Scientist: An arginine on one of the target's loops meets both CDR1 and CDR2 of this nanobody. The target is a YdhG-like domain-containing protein from Saccharospirillum salsuginis.

Target: MGQLALDWYRQAYACGGDITEVMHDGQPTLCVEGAAFVYVDVFSAHANLGFFQGAELPDPSNLLEGKGRFMRHVKLRVGAEVDEAALRELILAAYDDVKTRLKLDADV

Starting nanobody: QVQLVESGGGSVQAGGSLRLSCAASGKTSRIATMGWFRQAPGKEREGVAALNWDTGSTYYADSVKGRFTVSLDNAKNTVYLQMNSLKPEDTALYYCAAGPVYLWNPRLEKNYKYWGQGTQVTVSA

Structure prediction before any mutation:
């Protein structure tokens, strides 16, 4: 269960050289310049690949679940099919999104 | 694009309480993290308390733990700082700040893009 989610997490980590990893609330978490964009959460029967700004991501294949203001996740289970191309696109979109948000001009 | 307005500052005697408010307006859908910072005369601005809007997780500086409480009213887009057992050392200009990203360590100023003008808190001995 954890290995399946960690494989996708590693693909997210590979999106760019500016990605750092932290342990946040006990979860492996990927960040750019202190801004978190992806995490992994492992349960007994499934794992979640989480997206801190998931509500703002394009999701034409409807992979994202969750009810938070922004946070969404993709549920992963051993033996269950997932649209891998769609999930890779979602991961790339999450990386691009966090970098875009970091460049927003916020005057004081 | 996002405006933050603090209120609730004032003067109190040591041991007293104040409640600060920070009302957010404009493109508030961009706010993922909000924090409170303070700057005493002649000192650097420091993080006091912070809240991640989605998770509700809160963070506090060691100097205020147990005395200050940060909370959120989603319906009003307003964050509060309840300050109890105030000390002269808490005298400072208090700023509300907000950022468009989930900050894994929200006590740090980095990536707080939106800042209020500040509200003065003065605690007399």
């Amino acid at each position: 269960m954890g290995q399946l989610a960690l494989d996708w997490y590693r693909q997210a980590y590979a999106c760019g050289g500016d990605i750092t990893e932290v342990m946040h609330d006990g979860q492996p978490t990927l960040c750019v310049e202190g801004a978190a964009f992806v995490y992994v959460d492992v349960f007994s029967a499934h794992a979640n690949l989480g997206f801190f700004q998931g509500a703002e991501l394009p999701d034409p294949s409807n992979l994202l679940e969750g009810k938070g203001r922004f946070m969404r996740h993709v549920k992963l289970r051993v033996g269950a099919e997932v649209d891998e191309a769609a999930l890779r696109e979602l991961i790339l979109a999450a990386y691009d999104d966090v970098k875009t948000r970091l460049k927003l001009d916020a005057d004081v | 694009q996002v405006q933050l307005v603090e209120s609730g500052g004032g003067s109190v005697q040591a041991g007293g309480s104040l409640r600060l408010s920070c009302a957010a307006s404009g493109k508030t859908s961009r706010i993922a993290t909000m924090g409170w910072f303070r700057q005493a005369p002649g000192k650097e601005r420091e993080g006091v308390a912070a809240l991640n809007w989605d998770t509700g997780s809160t963070y506090y500086a060691d100097s205020v733990k147990g005395r200050f409480t940060v909370s959120l009213d989603n319906a009003k887009n307003t964050v509060y700082l309840q300050m109890n057992s105030l000390k002269p050392e808490d005298t400072a200009l208090y700023y509300c700040a907000a950022g468009p990203v989930y900050l894994w360590n929200p006590r740090l100023e980095k990536n707080y893009k939106y800042w209020g003008q500040g509200t003065q808190v003065t605690v007399s001995a």

Colleague: That arginine is R69, numbering each chain sequentially rather than by an antibody scheme. All structures and binding effects here are predictions, not experimental measurements.

Scientist: What do T28E, Y59E and P100F do together?

Colleague: The design is predicted to bind more tightly and becomes the parent. In CDR1, E28 keeps a backbone hydrogen bond to the target's R69, and neighbouring S29 gains one. Position 59 in CDR2 has no steady contact either way. In CDR3, F100 keeps the backbone bond to the target's R101 but loses proline's contact with L104. No single substitution can take the credit.

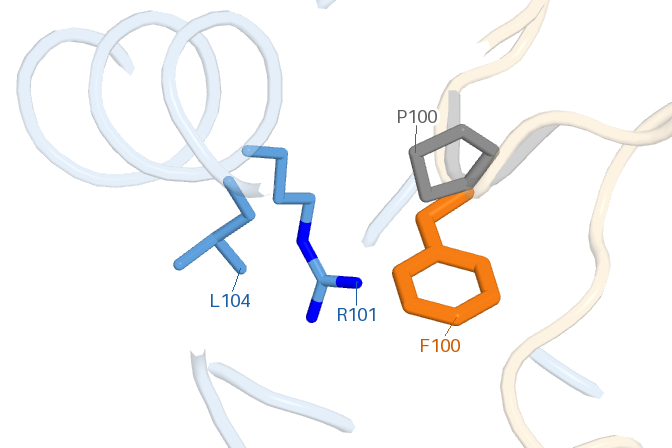
P100F beside the target's R101 and L104, with the old side chain gray, the new one orange and target residues blue. Here and below, any dashes link polar atoms that lie close in one sampled model; the text follows the consensus of the predictions, so the two can differ.

Scientist: And V101L with K113S, both in CDR3?

Colleague: They are predicted to impair binding severely, leaving no reliable docked structure. The parent's V101 sits against the target's A35, R101 and L102, while K113 only grazes D105. Leucine may be too long for valine's space, though K113S could also contribute.

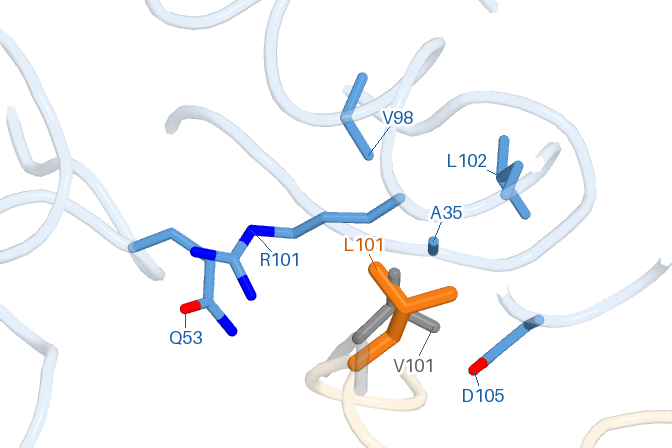
V101L among the target's A35, V98, R101 and L102.

Scientist: What about S29F in CDR1?

Colleague: Predicted binding is essentially unchanged, so serine stays. Both residues bond to the target's R69 through their backbone, which needs no particular side chain.

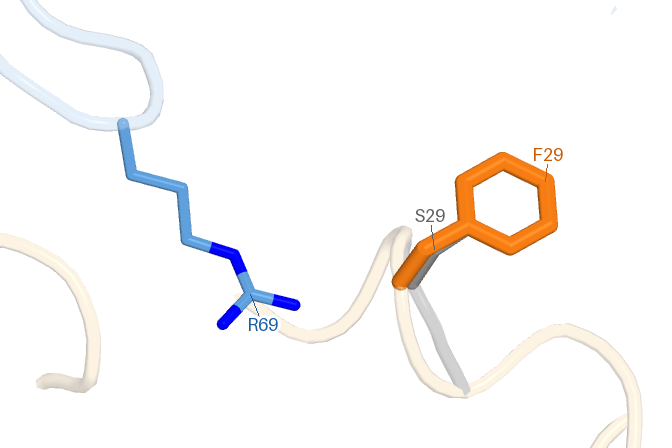
S29F beside the target's R69.

Scientist: Suppose S29L comes with R30I and V101H?

Colleague: That design is predicted to bind far more weakly and cannot be placed with confidence. The parent's R30 only brushes the target's E56, R69 and F70, and position 29 tolerates phenylalanine. Suspicion falls on a larger, polar histidine in valine's place, but nothing isolates it.

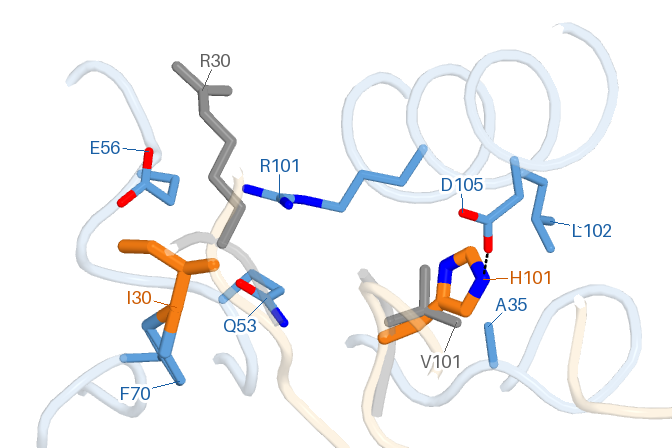
V101H and R30I with the target's A35, E56, F70, R101 and L102.

Scientist: How does W104I in CDR3 fare?

Colleague: It is predicted to improve binding and is carried forward. Tryptophan lies against the target's V22, C31 and G34. Isoleucine keeps V22, C31 and the backbone hydrogen bond with G34, and adds H24 and A36. A compact, branched hydrophobe seems to fit these strands better than a broad ring.

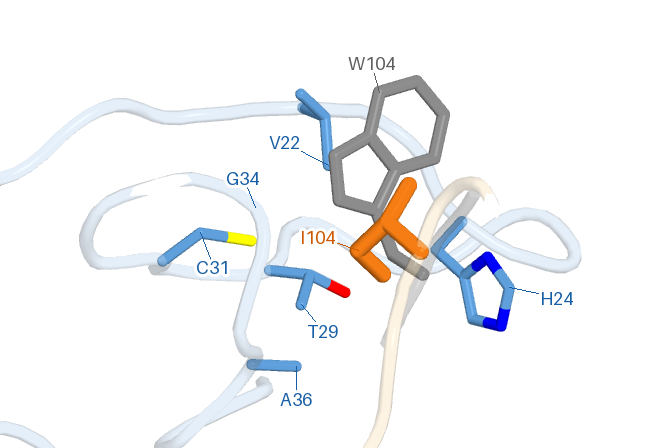
W104I among the target's V22, H24, C31, G34 and A36.

Scientist: What happens with A32W, D54L and I104Y?

Colleague: The design is predicted to bind much more weakly, with no dependable binding geometry. In the parent, CDR1's small A32 rests on the target's F70, and CDR2's D54 hydrogen-bonds to the backbone of R69, F70 and M71. Tryptophan may crowd the first contact, leucine cannot make those bonds, and tyrosine puts a ring back at 104. Any could be responsible.

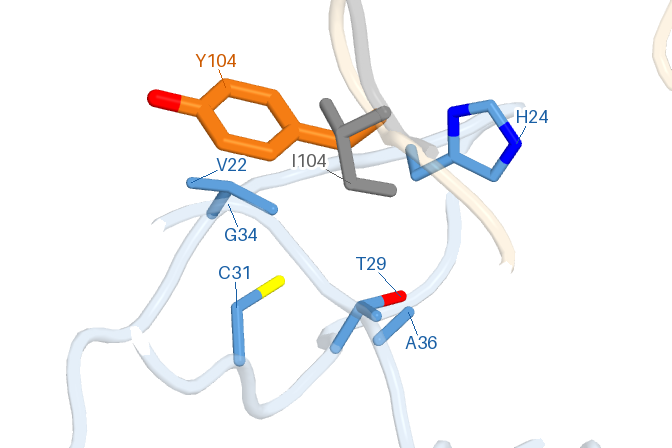
I104Y among the target's V22, H24, C31 and A36.

Scientist: And the reversion E59Y alone?

Colleague: It is predicted to impair binding, so glutamate stays. Tyrosine just brushes the target's H24, while glutamate has no steady contact. The contacts don't explain this, but it suggests Y59E contributes to the earlier gain.

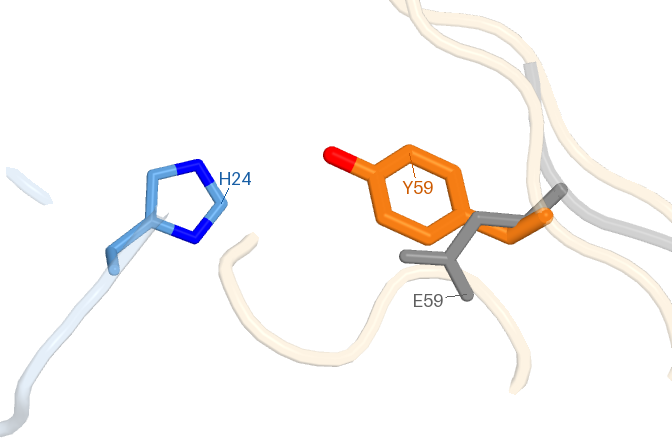
E59Y near the target's H24.

Scientist: What do N52I and W53R do in CDR2?

Colleague: The pair is predicted to bind more tightly, giving a new parent. Position 52 has no steady contact before or after. R53 lies against the target's R69 as tryptophan does, now bringing like charges together. The binder's E28 and N74 lose hydrogen bonds to R69, while its K113 gains contact with the target's L102. Arginines can stack despite their charge, but these contacts don't clearly explain the gain.

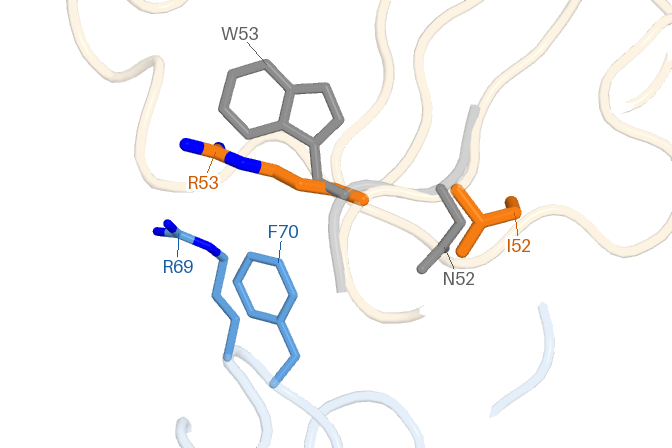
W53R and N52I near the target's R69 and F70.

Scientist: Then R53W together with K113L?

Colleague: They are predicted to impair binding, and the parent stays. W53 still meets the target's R69, and E28 regains its bond there. However, L113 shifts to the target's L104, giving up lysine's contact with L102 and its hydrogen bond to that backbone. Leucine's side chain cannot donate such a bond, a plausible cost, though the reversion may matter too.

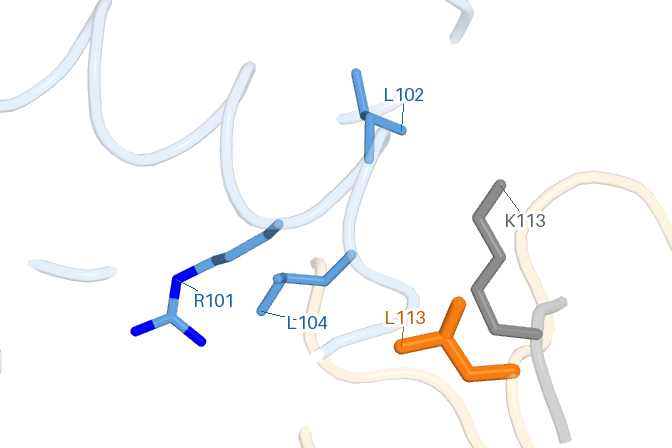
K113L near the target's R101, L102 and L104.

Scientist: How about D54Y with F100A?

Colleague: Much weaker binding is predicted. Y54 stays against the target's F70 and M71 and reaches F52 and Q53, but trades aspartate's bonds to the loop backbone for hydrogen bonding with Q53. A100 loses the parent's contact with the target's L104, while adding backbone bonds to Q53 and D105. A carboxylate suits a run of backbone NH groups, so losing it is a likely, unisolated cause.

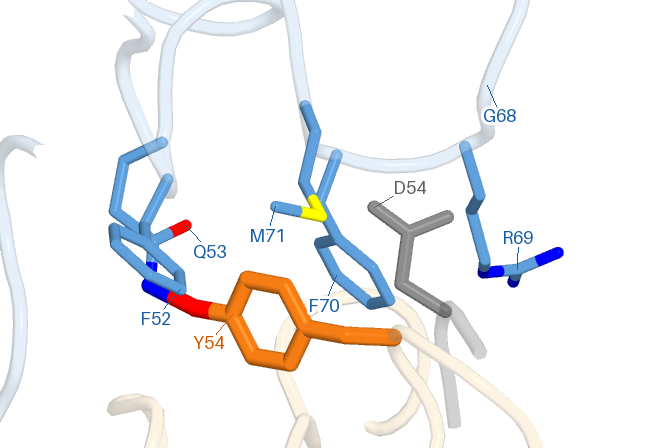
D54Y with the target's F52, Q53 and G68 through M71.

Scientist: What of L103V, K110R and Y114N in CDR3?

Colleague: Together they are predicted to impair binding greatly. Position 103 skims the target's G34 either way, and 110 loses a marginal contact with E33. N114 still bonds to the target's D105 but loses tyrosine's packing against A106. The binder's N111 also lets go of E33 and L102, and K113 stops packing against L102, suggesting this whole stretch loosens.

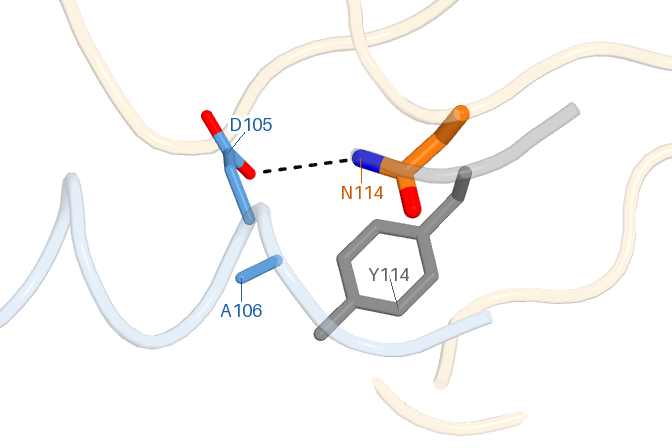
Y114N beside the target's D105 and A106.

Scientist: And S29L with Y114R?

Colleague: This design is predicted to bind more weakly. L29 makes a backbone bond to the target's R69, which this parent's serine only grazes. R114 forms a salt bridge with the target's D105, but loses A106 and the bond to D105's backbone. The binder's N111 and K113 again stop packing against L102. The added charge pair apparently doesn't repay those losses.

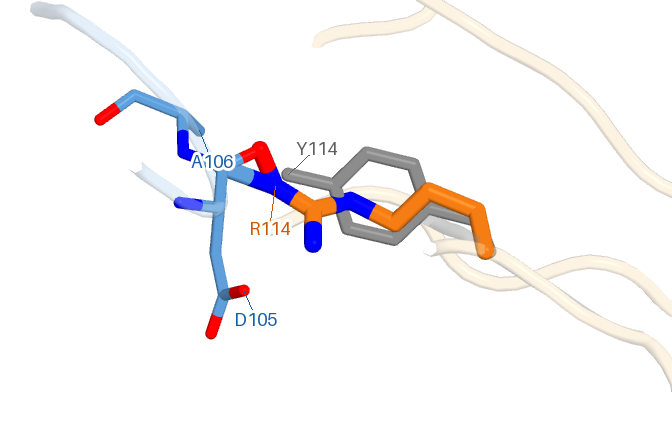
Y114R beside the target's D105 and A106.

Scientist: What does N111M in CDR3 do alone?

Colleague: It is predicted to impair binding. Asparagine hydrogen-bonds to the backbone of the target's E33 and rests against L102. Methionine touches E33 and G34 without that bond, and the binder's K113 loses its hold on L102 too. The short amide probably positions this part of the loop.

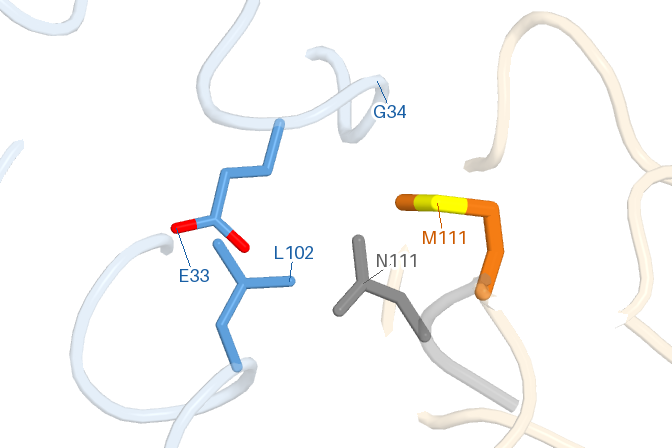
N111M near the target's E33, G34 and L102.

Scientist: How do Y102S, L103M and Y114I fare in CDR3?

Colleague: The design is predicted to bind more weakly. The parent's Y102 hydrogen-bonds to the target's H24 and packs against H24, A36 and F52. Serine keeps only F52 and the backbone pairing with A36, presumably being too short for the rest. M103 still just skims G34, and I114 keeps the target's A106 but loses the bond to D105. The cost may be shared.

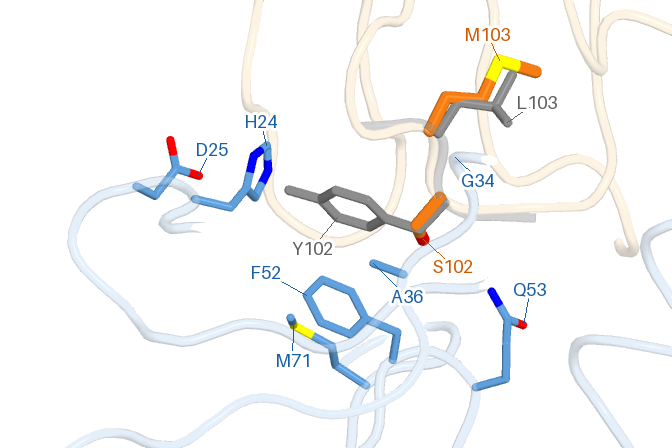
Y102S and L103M near the target's H24, G34, A36 and F52.

Scientist: And K27L in CDR1 with Y102W?

Colleague: They are predicted to impair binding. L27 loses lysine's faint contact with the target's V108. W102 keeps the hydrogen bonds to H24 and A36 and the contact with F52, but no longer packs against H24 or A36. It reaches the target's M71, which the binder's D54 stops packing against, so the larger ring may intrude on its neighbour.

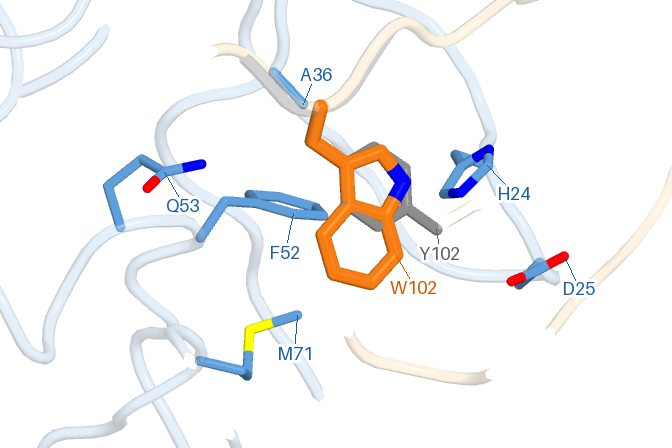
Y102W among the target's H24, A36, F52 and M71.

Scientist: What about Y102L with N111K?

Colleague: It is predicted to bind far more weakly, and no credible complex emerges. Leucine lacks tyrosine's ring and hydroxyl for the target's H24, and lysine may be too long to reproduce asparagine's bond to E33. Their effects can't be separated.

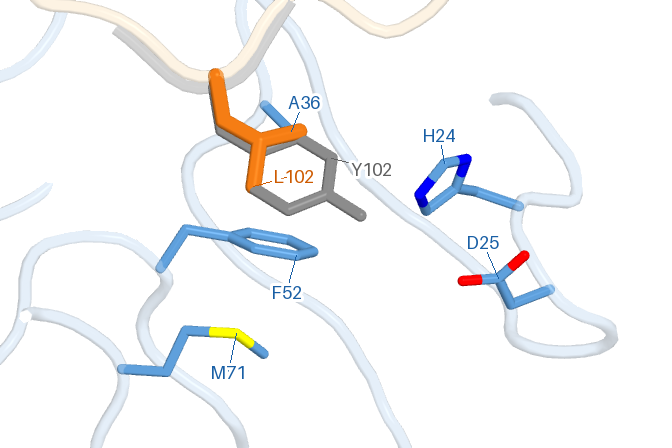
Y102L among the target's H24, A36 and F52.

Scientist: Which design comes out best overall?

Colleague: The one carrying T28E, N52I, W53R, Y59E, P100F and W104I. It is predicted to bind far more tightly than the starting nanobody, with a confidently modelled interface.

Final nanobody: QVQLVESGGGSVQAGGSLRLSCAASGKESRIATMGWFRQAPGKEREGVAALIRDTGSTEYADSVKGRFTVSLDNAKNTVYLQMNSLKPEDTALYYCAAGFVYLINPRLEKNYKYWGQGTQVTVSA

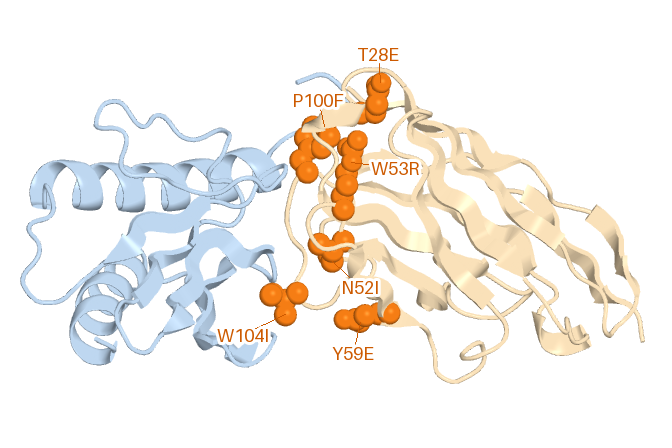
The whole final complex, with the target pale blue, the binder pale orange and side chains that differ from the start as orange spheres.

Scientist: So what does this target want from a binder?

Colleague: The predictions favor a CDR3 that pairs its backbone with the target's G34 and A36. On the binder, that goes with a compact valine at 101, tyrosine at 102 against the target's H24 and F52, and isoleucine at 104 over V22 and C31. Further along, they favor N111, K113 and Y114 bonding to the backbone of the target's E33, L102 and D105. The target's R69 loop appears to want aspartate at binder position 54, with a small A32 against F70.

Single substitutions support I104, N111 and E59, and show some freedom at 29. The other preferences, including I52 with R53, are inferred from combinations. The predictions argue against bulk at 101, large rings at 104, replacing Y102, and trading hydrogen bonds to the target's backbone for hydrophobic contact or a salt bridge.